# Designing an antibody against a phosphohexomutase domain

The target is a bacterial alpha-D-phosphohexomutase C-terminal domain-containing protein.

Target sequence: MLLRRIEEEYGPKGNVTKIDGLSVSFDDWRFNLRKSNTEPVIRLNVESRHNDALMRQKTEELLAKIVR

Starting antibody Fv, numbered sequentially along each chain: VH: EVQLQQSGPELVKPGASVKISCKASGYTFTSSLMNWVKQSPEKSLEWIGEMYIKKLLTTYNQNFKAKATLTVDQSSSTAYMQLKSLTSEDSAVYYCARRSIELSNGIQLKIDVWGTGTTVTVSS VL: DIQMTQSPASLSASVGATVTITCRTSENIDNDLAWYQQRQGKSPQLLVYAASSLADGVPSRFSGSGSGTQYSLKINSLQSEDVARYYCQHSYDYPYTFGGGTQLEIK

Folding the sequences together gives this model.
Amino acid sequence: MLLRRIEEEYGPKGNVTKIDGLSVSFDDWRFNLRKSNTEPVIRLNVESRHNDALMRQKTEELLAKIVR
Amino acid sequence: EVQLQQSGPELVKPGASVKISCKASGYTFTSSLMNWVKQSPEKSLEWIGEMYIKKLLTTYNQNFKAKATLTVDQSSSTAYMQLKSLTSEDSAVYYCARRSIELSNGIQLKIDVWGTGTTVTVSS
Amino acid sequence: DIQMTQSPASLSASVGATVTITCRTSENIDNDLAWYQQRQGKSPQLLVYAASSLADGVPSRFSGSGSGTQYSLKINSLQSEDVARYYCQHSYDYPYTFGGGTQLEIK
Repeated sequence: MLLRRIEEEYGPKGNVTKIDGLSVSFDDWRFNLRKSNTEPVIRLNVESRHNDALMRQKTEELLAKIVR
Repeated sequence: EVQLQQSGPELVKPGASVKISCKASGYTFTSSLMNWVKQSPEKSLEWIGEMYIKKLLTTYNQNFKAKATLTVDQSSSTAYMQLKSLTSEDSAVYYCARRSIELSNGIQLKIDVWGTGTTVTVSS
Repeated sequence: DIQMTQSPASLSASVGATVTITCRTSENIDNDLAWYQQRQGKSPQLLVYAASSLADGVPSRFSGSGSGTQYSLKINSLQSEDVARYYCQHSYDYPYTFGGGTQLEIK
């Protein structure tokens, strides 16, 4: 299961919420990962505090873990 | 047009090795994953493994870990599978199959294109 | 490993009929299920992914449905070119596994 696998890797490092899929927050960035209920897609949102390079880096990192 | 062209049939003796090629065309080779599948009369379809080509990350079905080795040559857009220590139980048709990654609206993953198939026959 | 139990093993129906092939899984696979068609002597071709999404170029008389541990492929208005072997496959967790297949014939 994708969400469990990602939670096991990232969850201990951050603050986990599970209201809408898996959300993990860190000091300077966060992500939400969920499977859409209405479309055949996985939704990933990555945000950072004024750091577009960090946001892009973490997006690529997470994508590689998701497609594994 | 997306195509996966596989190498031709192999007739080999027990104990030998074979290396099957799968040449991709019509898409960006590194933007997808490559799967390998065995089709035999006894066990129907069996998944052998998958490689995420961009990262060179390979996952094997445990049942094939000692039998198969997956590699790629990115410069020729070709995936390979080597089967070693062949026995009659390895006689089958082997397929490569692309798992596409679509990012235009969320992340979509599907095995959408299959190779032409390679028949391996291990003679006694 | 997730076991995929496909039924029936073989099926015979007339042109124009509606047929249904089922795939039962040993655990919840969260709609990570695909259906493939394999005509005699040819490679498999994707029909349905994500349980119910039709692949590009697949006629609308094919449809997929289900959730959890129970999934179905339905063929409306059966055509002679639909003679093939049909397989379900999950991509929920490694290793990926396939159903045993269903052979469809025209009677």

Every structure and binding outcome here is a computed prediction, not a measurement.

## Round 1

Problem: Report the expected outcome of heavy-chain Ser104Gly relative to the starting design, the first baseline.

Solution: Predicted binding is comparable, and the baseline keeps serine. Neither residue makes a lasting target contact from this CDR-H3 position, so removing the small hydroxyl-bearing side chain seems to cost little.

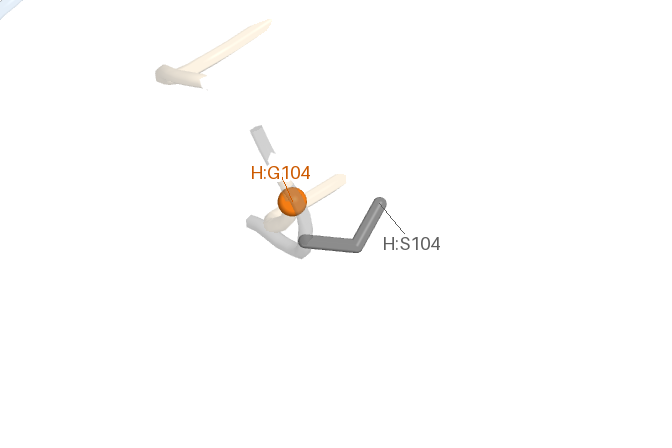
Heavy-chain Ser104Gly, with the old side chain gray and the new one orange; target residues, blue in close-ups, are too distant to appear here. Dashes in these pictures mark polar contacts in a single prediction; the discussion ignores those that don't recur across predictions.

## Round 2

Problem: Does heavy-chain Tyr52Ile leave binding unchanged?

Solution: No, predicted binding falls sharply, so tyrosine stays. This CDR-H2 residue rests against Ala64 and Val67 on the target's last helix. With isoleucine, the complex cannot be modelled reliably. A shorter, branched side chain may be unable to replace the ring's broad surface.

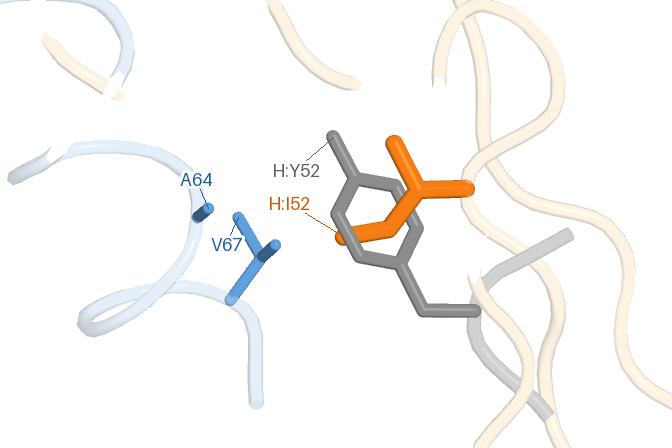
Heavy-chain Tyr52Ile beside target Ala64 and Val67.

## Round 3

Problem: Explain briefly how heavy-chain Tyr52Val changes binding.

Solution: It severely erodes predicted binding and is discarded. Tyrosine's fit against target Ala64 and Val67 again gives way to an uncertain placement. Two aliphatic replacements faring so poorly suggest that this position needs reach or a flat ring, beyond mere hydrophobicity.

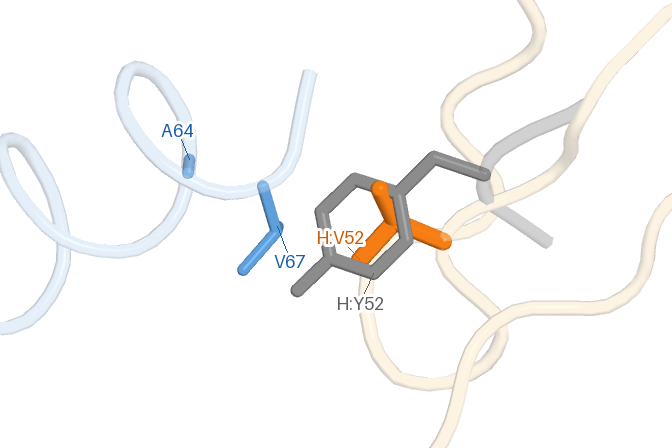
Heavy-chain Tyr52Val beside target Ala64 and Val67.

## Round 4

Problem: If light-chain Tyr94Trp were the only difference from the baseline, would binding remain the same?

Solution: No, it is predicted to increase, and the mutation joins the baseline. In CDR-L3, tyrosine lies against target Arg68 and hydrogen-bonds to its backbone. Tryptophan gives up that bond but touches both Arg5 and Arg68 of the target, while light-chain Asp93 gains a salt bridge to target Arg5. A large indole ring suits arginine side chains, and the wider packing and new charge pair plausibly outweigh the lost bond.

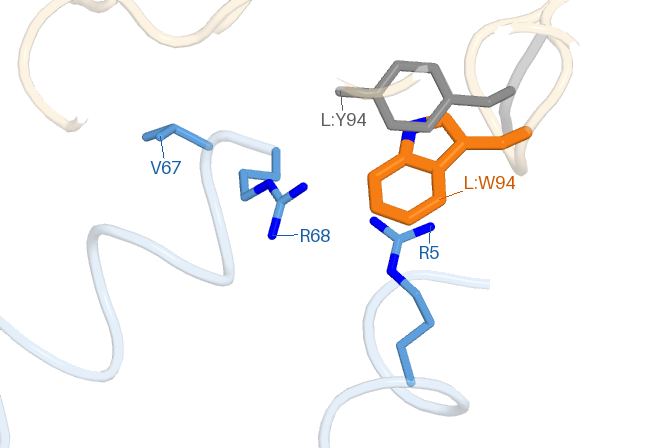
Light-chain Tyr94Trp with target Arg5, Val67 and Arg68.

## Round 5

Problem: Should heavy-chain Arg99Ile be avoided?

Solution: Yes, predicted binding drops steeply, and arginine is retained. This CDR-H3 arginine only grazes target Val67 and Arg68, yet the isoleucine variant has no dependable bound arrangement. Such faint contacts do not explain the loss; arginine may help shape the loop.

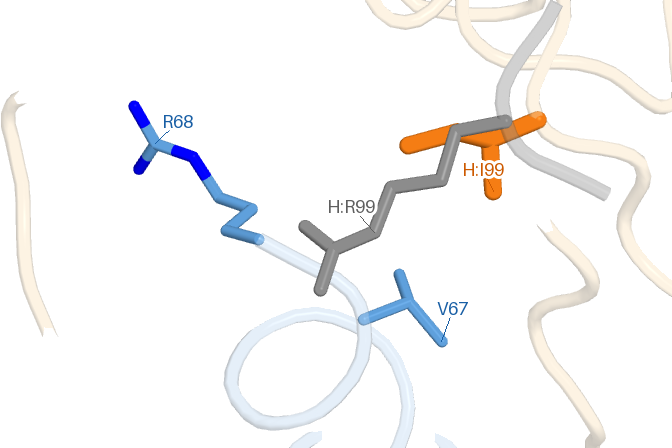
Heavy-chain Arg99Ile, laid onto the earlier design's pose, with target Val67 and Arg68.

## Round 6

Problem: Report the expected outcome of heavy-chain Ile101Trp relative to the baseline.

Solution: Binding is expected to be greatly impaired, so isoleucine stays. Both side chains meet target Val67 from CDR-H3. The variant even adds packing, between heavy-chain Tyr52 and target Arg68 and between heavy-chain Gln108 and target Val41. The contacts therefore do not account for the result, though the bulky indole may strain the fit.

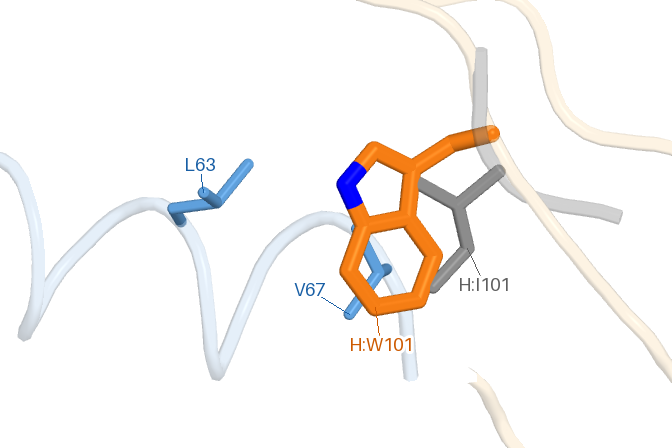
Heavy-chain Ile101Trp near target Leu63 and Val67.

## Round 7

Problem: Does heavy-chain Gln108Arg leave binding unchanged?

Solution: No, predicted binding goes up, and arginine is carried forward. Glutamine at this CDR-H3 position merely brushes target Pro40 and Val41, whereas arginine settles against both. No new salt bridge appears, so the benefit probably comes from the longer side chain covering this nonpolar patch.

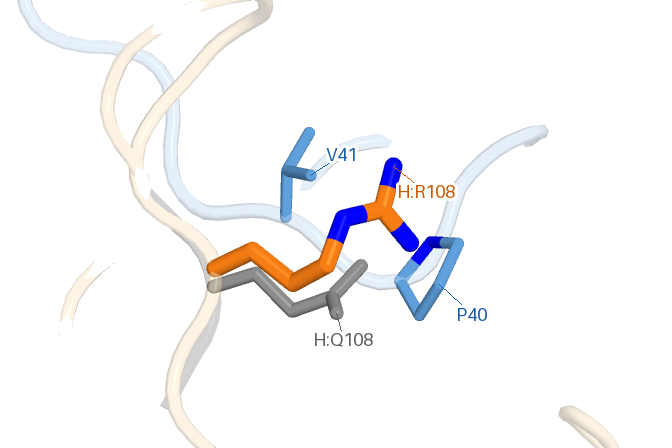
Heavy-chain Gln108Arg beside target Pro40 and Val41.

## Round 8

Problem: Explain briefly how light-chain Tyr92Ile changes binding.

Solution: It weakens predicted binding, and the baseline keeps tyrosine. This CDR-L3 tyrosine leans on target Met1 and hydrogen-bonds to its backbone. Isoleucine preserves the packing, but its side chain has no polar group, and the missing bond is the likely cost.

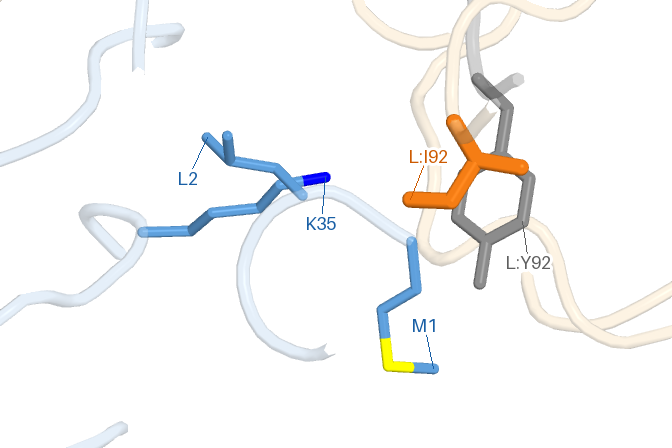
Light-chain Tyr92Ile with target Met1, Leu2 and Lys35.

## Round 9

Problem: If light-chain Asp32Met were the only difference from the baseline, would binding remain the same?

Solution: No, a large decrease is predicted, so aspartate remains. From CDR-L1 it forms a salt bridge with Lys35 on a target strand. Neutral methionine hardly contacts that lysine and cannot balance its charge, which suggests that the ion pair is an important anchor.

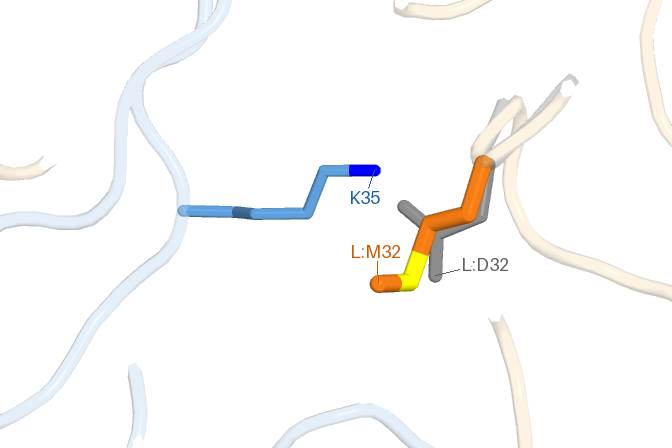
Light-chain Asp32Met beside target Lys35.

## Round 10

Problem: Should heavy-chain Arg108Met be avoided?

Solution: Yes, computed binding drops, and arginine stays. Methionine still meets target Val41 but loses arginine's packing against target Pro40. Of the three residues tried here, only arginine lies firmly against both, which points to reach, although its charge could also contribute.

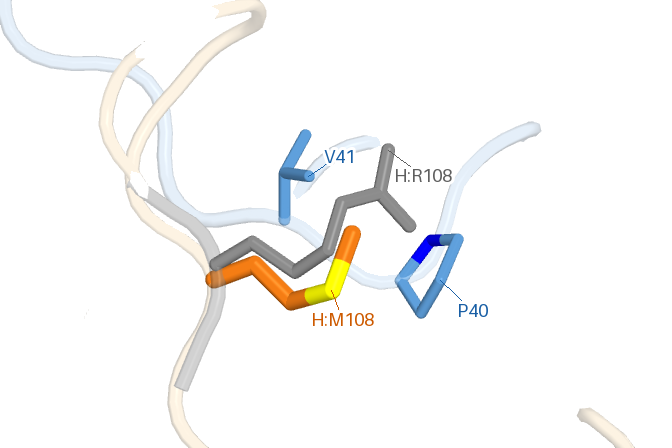
Heavy-chain Arg108Met beside target Pro40 and Val41.

## Round 11

Problem: Report the expected outcome of heavy-chain Leu33Asn relative to the baseline.

Solution: Binding is expected to improve, and asparagine enters the baseline. Leucine in CDR-H1 makes a nonpolar contact with target Val67; asparagine instead hydrogen-bonds to that residue's backbone. Heavy-chain Arg99 also gains hydrogen bonds to the backbone of target Val67 and Arg68, and heavy-chain Tyr52 now reaches target Arg68. Carbonyls at the end of a helix lack their usual partners, so a small polar side chain plausibly helps satisfy them while letting its neighbours approach.

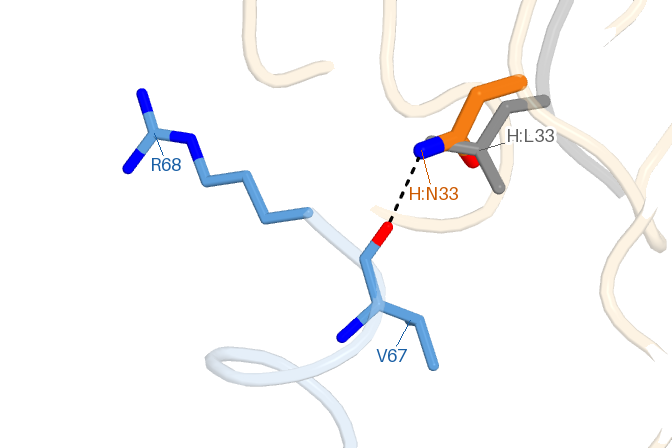
Heavy-chain Leu33Asn with target Val67 and Arg68.

## Round 12

Problem: Does light-chain Trp94Tyr leave binding unchanged?

Solution: No, predicted binding goes far down, so tryptophan is kept. The restored tyrosine recovers its hydrogen bond to the backbone of target Arg68 but lacks tryptophan's packing against target Arg5 and Arg68. Target Arg68 also loses hydrogen bonds with heavy-chain Arg99 and the backbone of heavy-chain Thr58, while heavy-chain Arg108 slips off target Pro40. Tryptophan thus appears to support contacts well beyond its own.

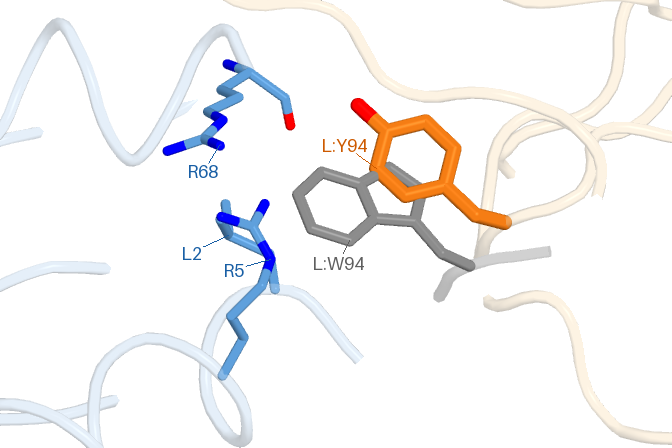
Light-chain Trp94Tyr with target Leu2, Arg5 and Arg68.

## Round 13

Problem: Explain briefly how heavy-chain Ile107Tyr changes binding.

Solution: It greatly reduces modelled binding and is set aside. This CDR-H3 isoleucine forms a backbone-to-backbone hydrogen bond with target Ile42 and nestles among target Ile42, Leu63 and Ile66, between strand and helix. Tyrosine keeps the bond but packs only against target Leu63, which loses its contact with heavy-chain Leu103. A new backbone hydrogen bond from heavy-chain Asn105 to target Arg43 does not compensate. The long, polar-tipped ring probably fits this hydrophobic groove poorly.

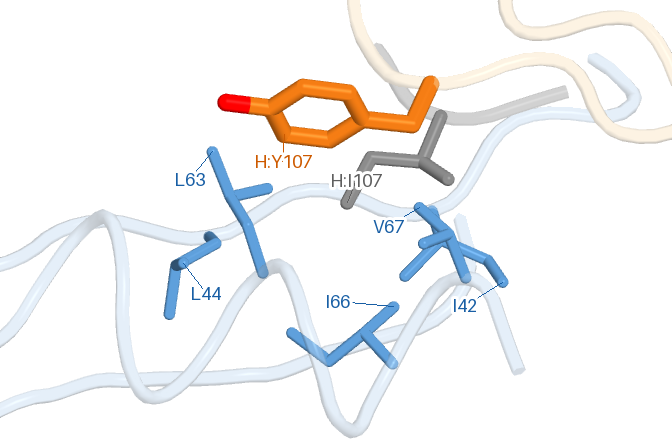
Heavy-chain Ile107Tyr with target Ile42, Leu44, Leu63, Ile66 and Val67.

## Round 14

Problem: If heavy-chain Gly106Leu were the only difference from the baseline, would binding remain the same?

Solution: No, it is predicted to fall steeply, and glycine stays. This CDR-H3 glycine skims the target strand at Val41, Ile42 and Arg43, while the leucine variant cannot be placed with confidence. There may be no room for leucine, or the loop may need backbone angles that favor glycine.

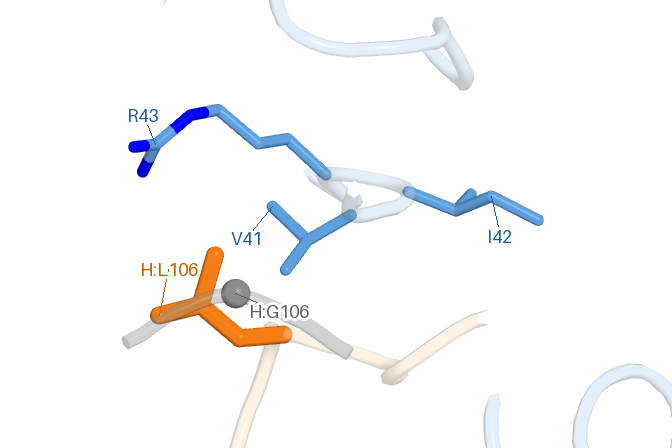
Heavy-chain Gly106Leu beside target Val41, Ile42 and Arg43.

## Round 15

Problem: Should heavy-chain Ile101Pro be avoided?

Solution: Yes, expected binding drops sharply, leaving the baseline unchanged. Isoleucine rests on target Val67, but proline yields no trustworthy model of the complex. Proline restricts the backbone and removes an amide hydrogen, so it may distort CDR-H3. Together with the tryptophan result, this suggests that both size and backbone geometry matter here.

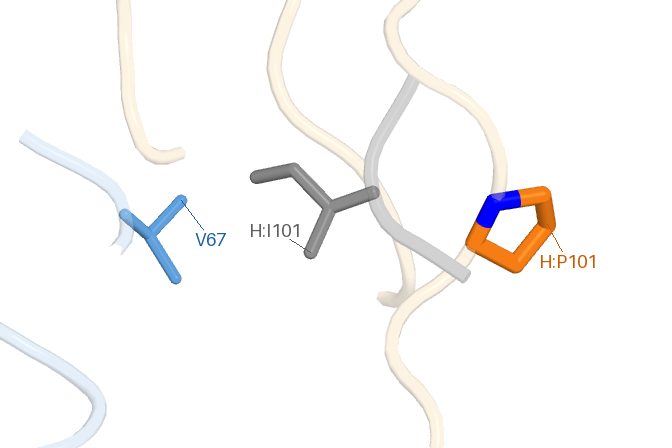
Heavy-chain Ile101Pro beside target Val67.

## What this target wants from a binder

The best design combines heavy-chain Leu33Asn and Gln108Arg with light-chain Tyr94Trp. It is predicted to bind far better than the starting antibody, through a confidently modelled interface.

Final sequence: VH: EVQLQQSGPELVKPGASVKISCKASGYTFTSSNMNWVKQSPEKSLEWIGEMYIKKLLTTYNQNFKAKATLTVDQSSSTAYMQLKSLTSEDSAVYYCARRSIELSNGIRLKIDVWGTGTTVTVSS VL: DIQMTQSPASLSASVGATVTITCRTSENIDNDLAWYQQRQGKSPQLLVYAASSLADGVPSRFSGSGSGTQYSLKINSLQSEDVARYYCQHSYDWPYTFGGGTQLEIK

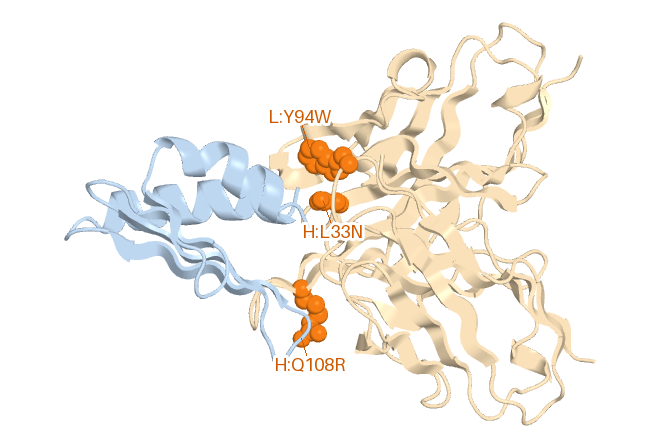
The whole final complex, with the target pale blue, the binder pale orange and the side chains that differ from the start as orange spheres.

Along the target's last helix, the predictions favor closely fitted nonpolar surfaces: an aromatic ring at heavy-chain 52, isoleucine at heavy-chain 101, and isoleucine at heavy-chain 107 to fill the groove beside the strand. Where that helix ends, they favor hydrogen-bond donors, heavy-chain Asn33 and Arg99, facing the target's backbone.

Around this core, they favor tryptophan at light-chain 94 against target Arg5 and Arg68, tyrosine at light-chain 92 to bond with target Met1, and a long arginine at heavy-chain 108 across target Pro40 and Val41. Light-chain 32 does better with an acidic side chain opposite target Lys35. The final model also pairs light-chain Glu27, Asp30 and Asp93 with basic target residues, although no mutation tests them.

The predictions argue against shrinking the rings at heavy-chain 52 or light-chain 94, putting large aromatics at heavy-chain 101 or 107, and swapping heavy-chain Arg99, light-chain Asp32 or light-chain Tyr92 for nonpolar residues. They also disfavor changes likely to reshape CDR-H3, such as proline at heavy-chain 101 or leucine in place of heavy-chain Gly106.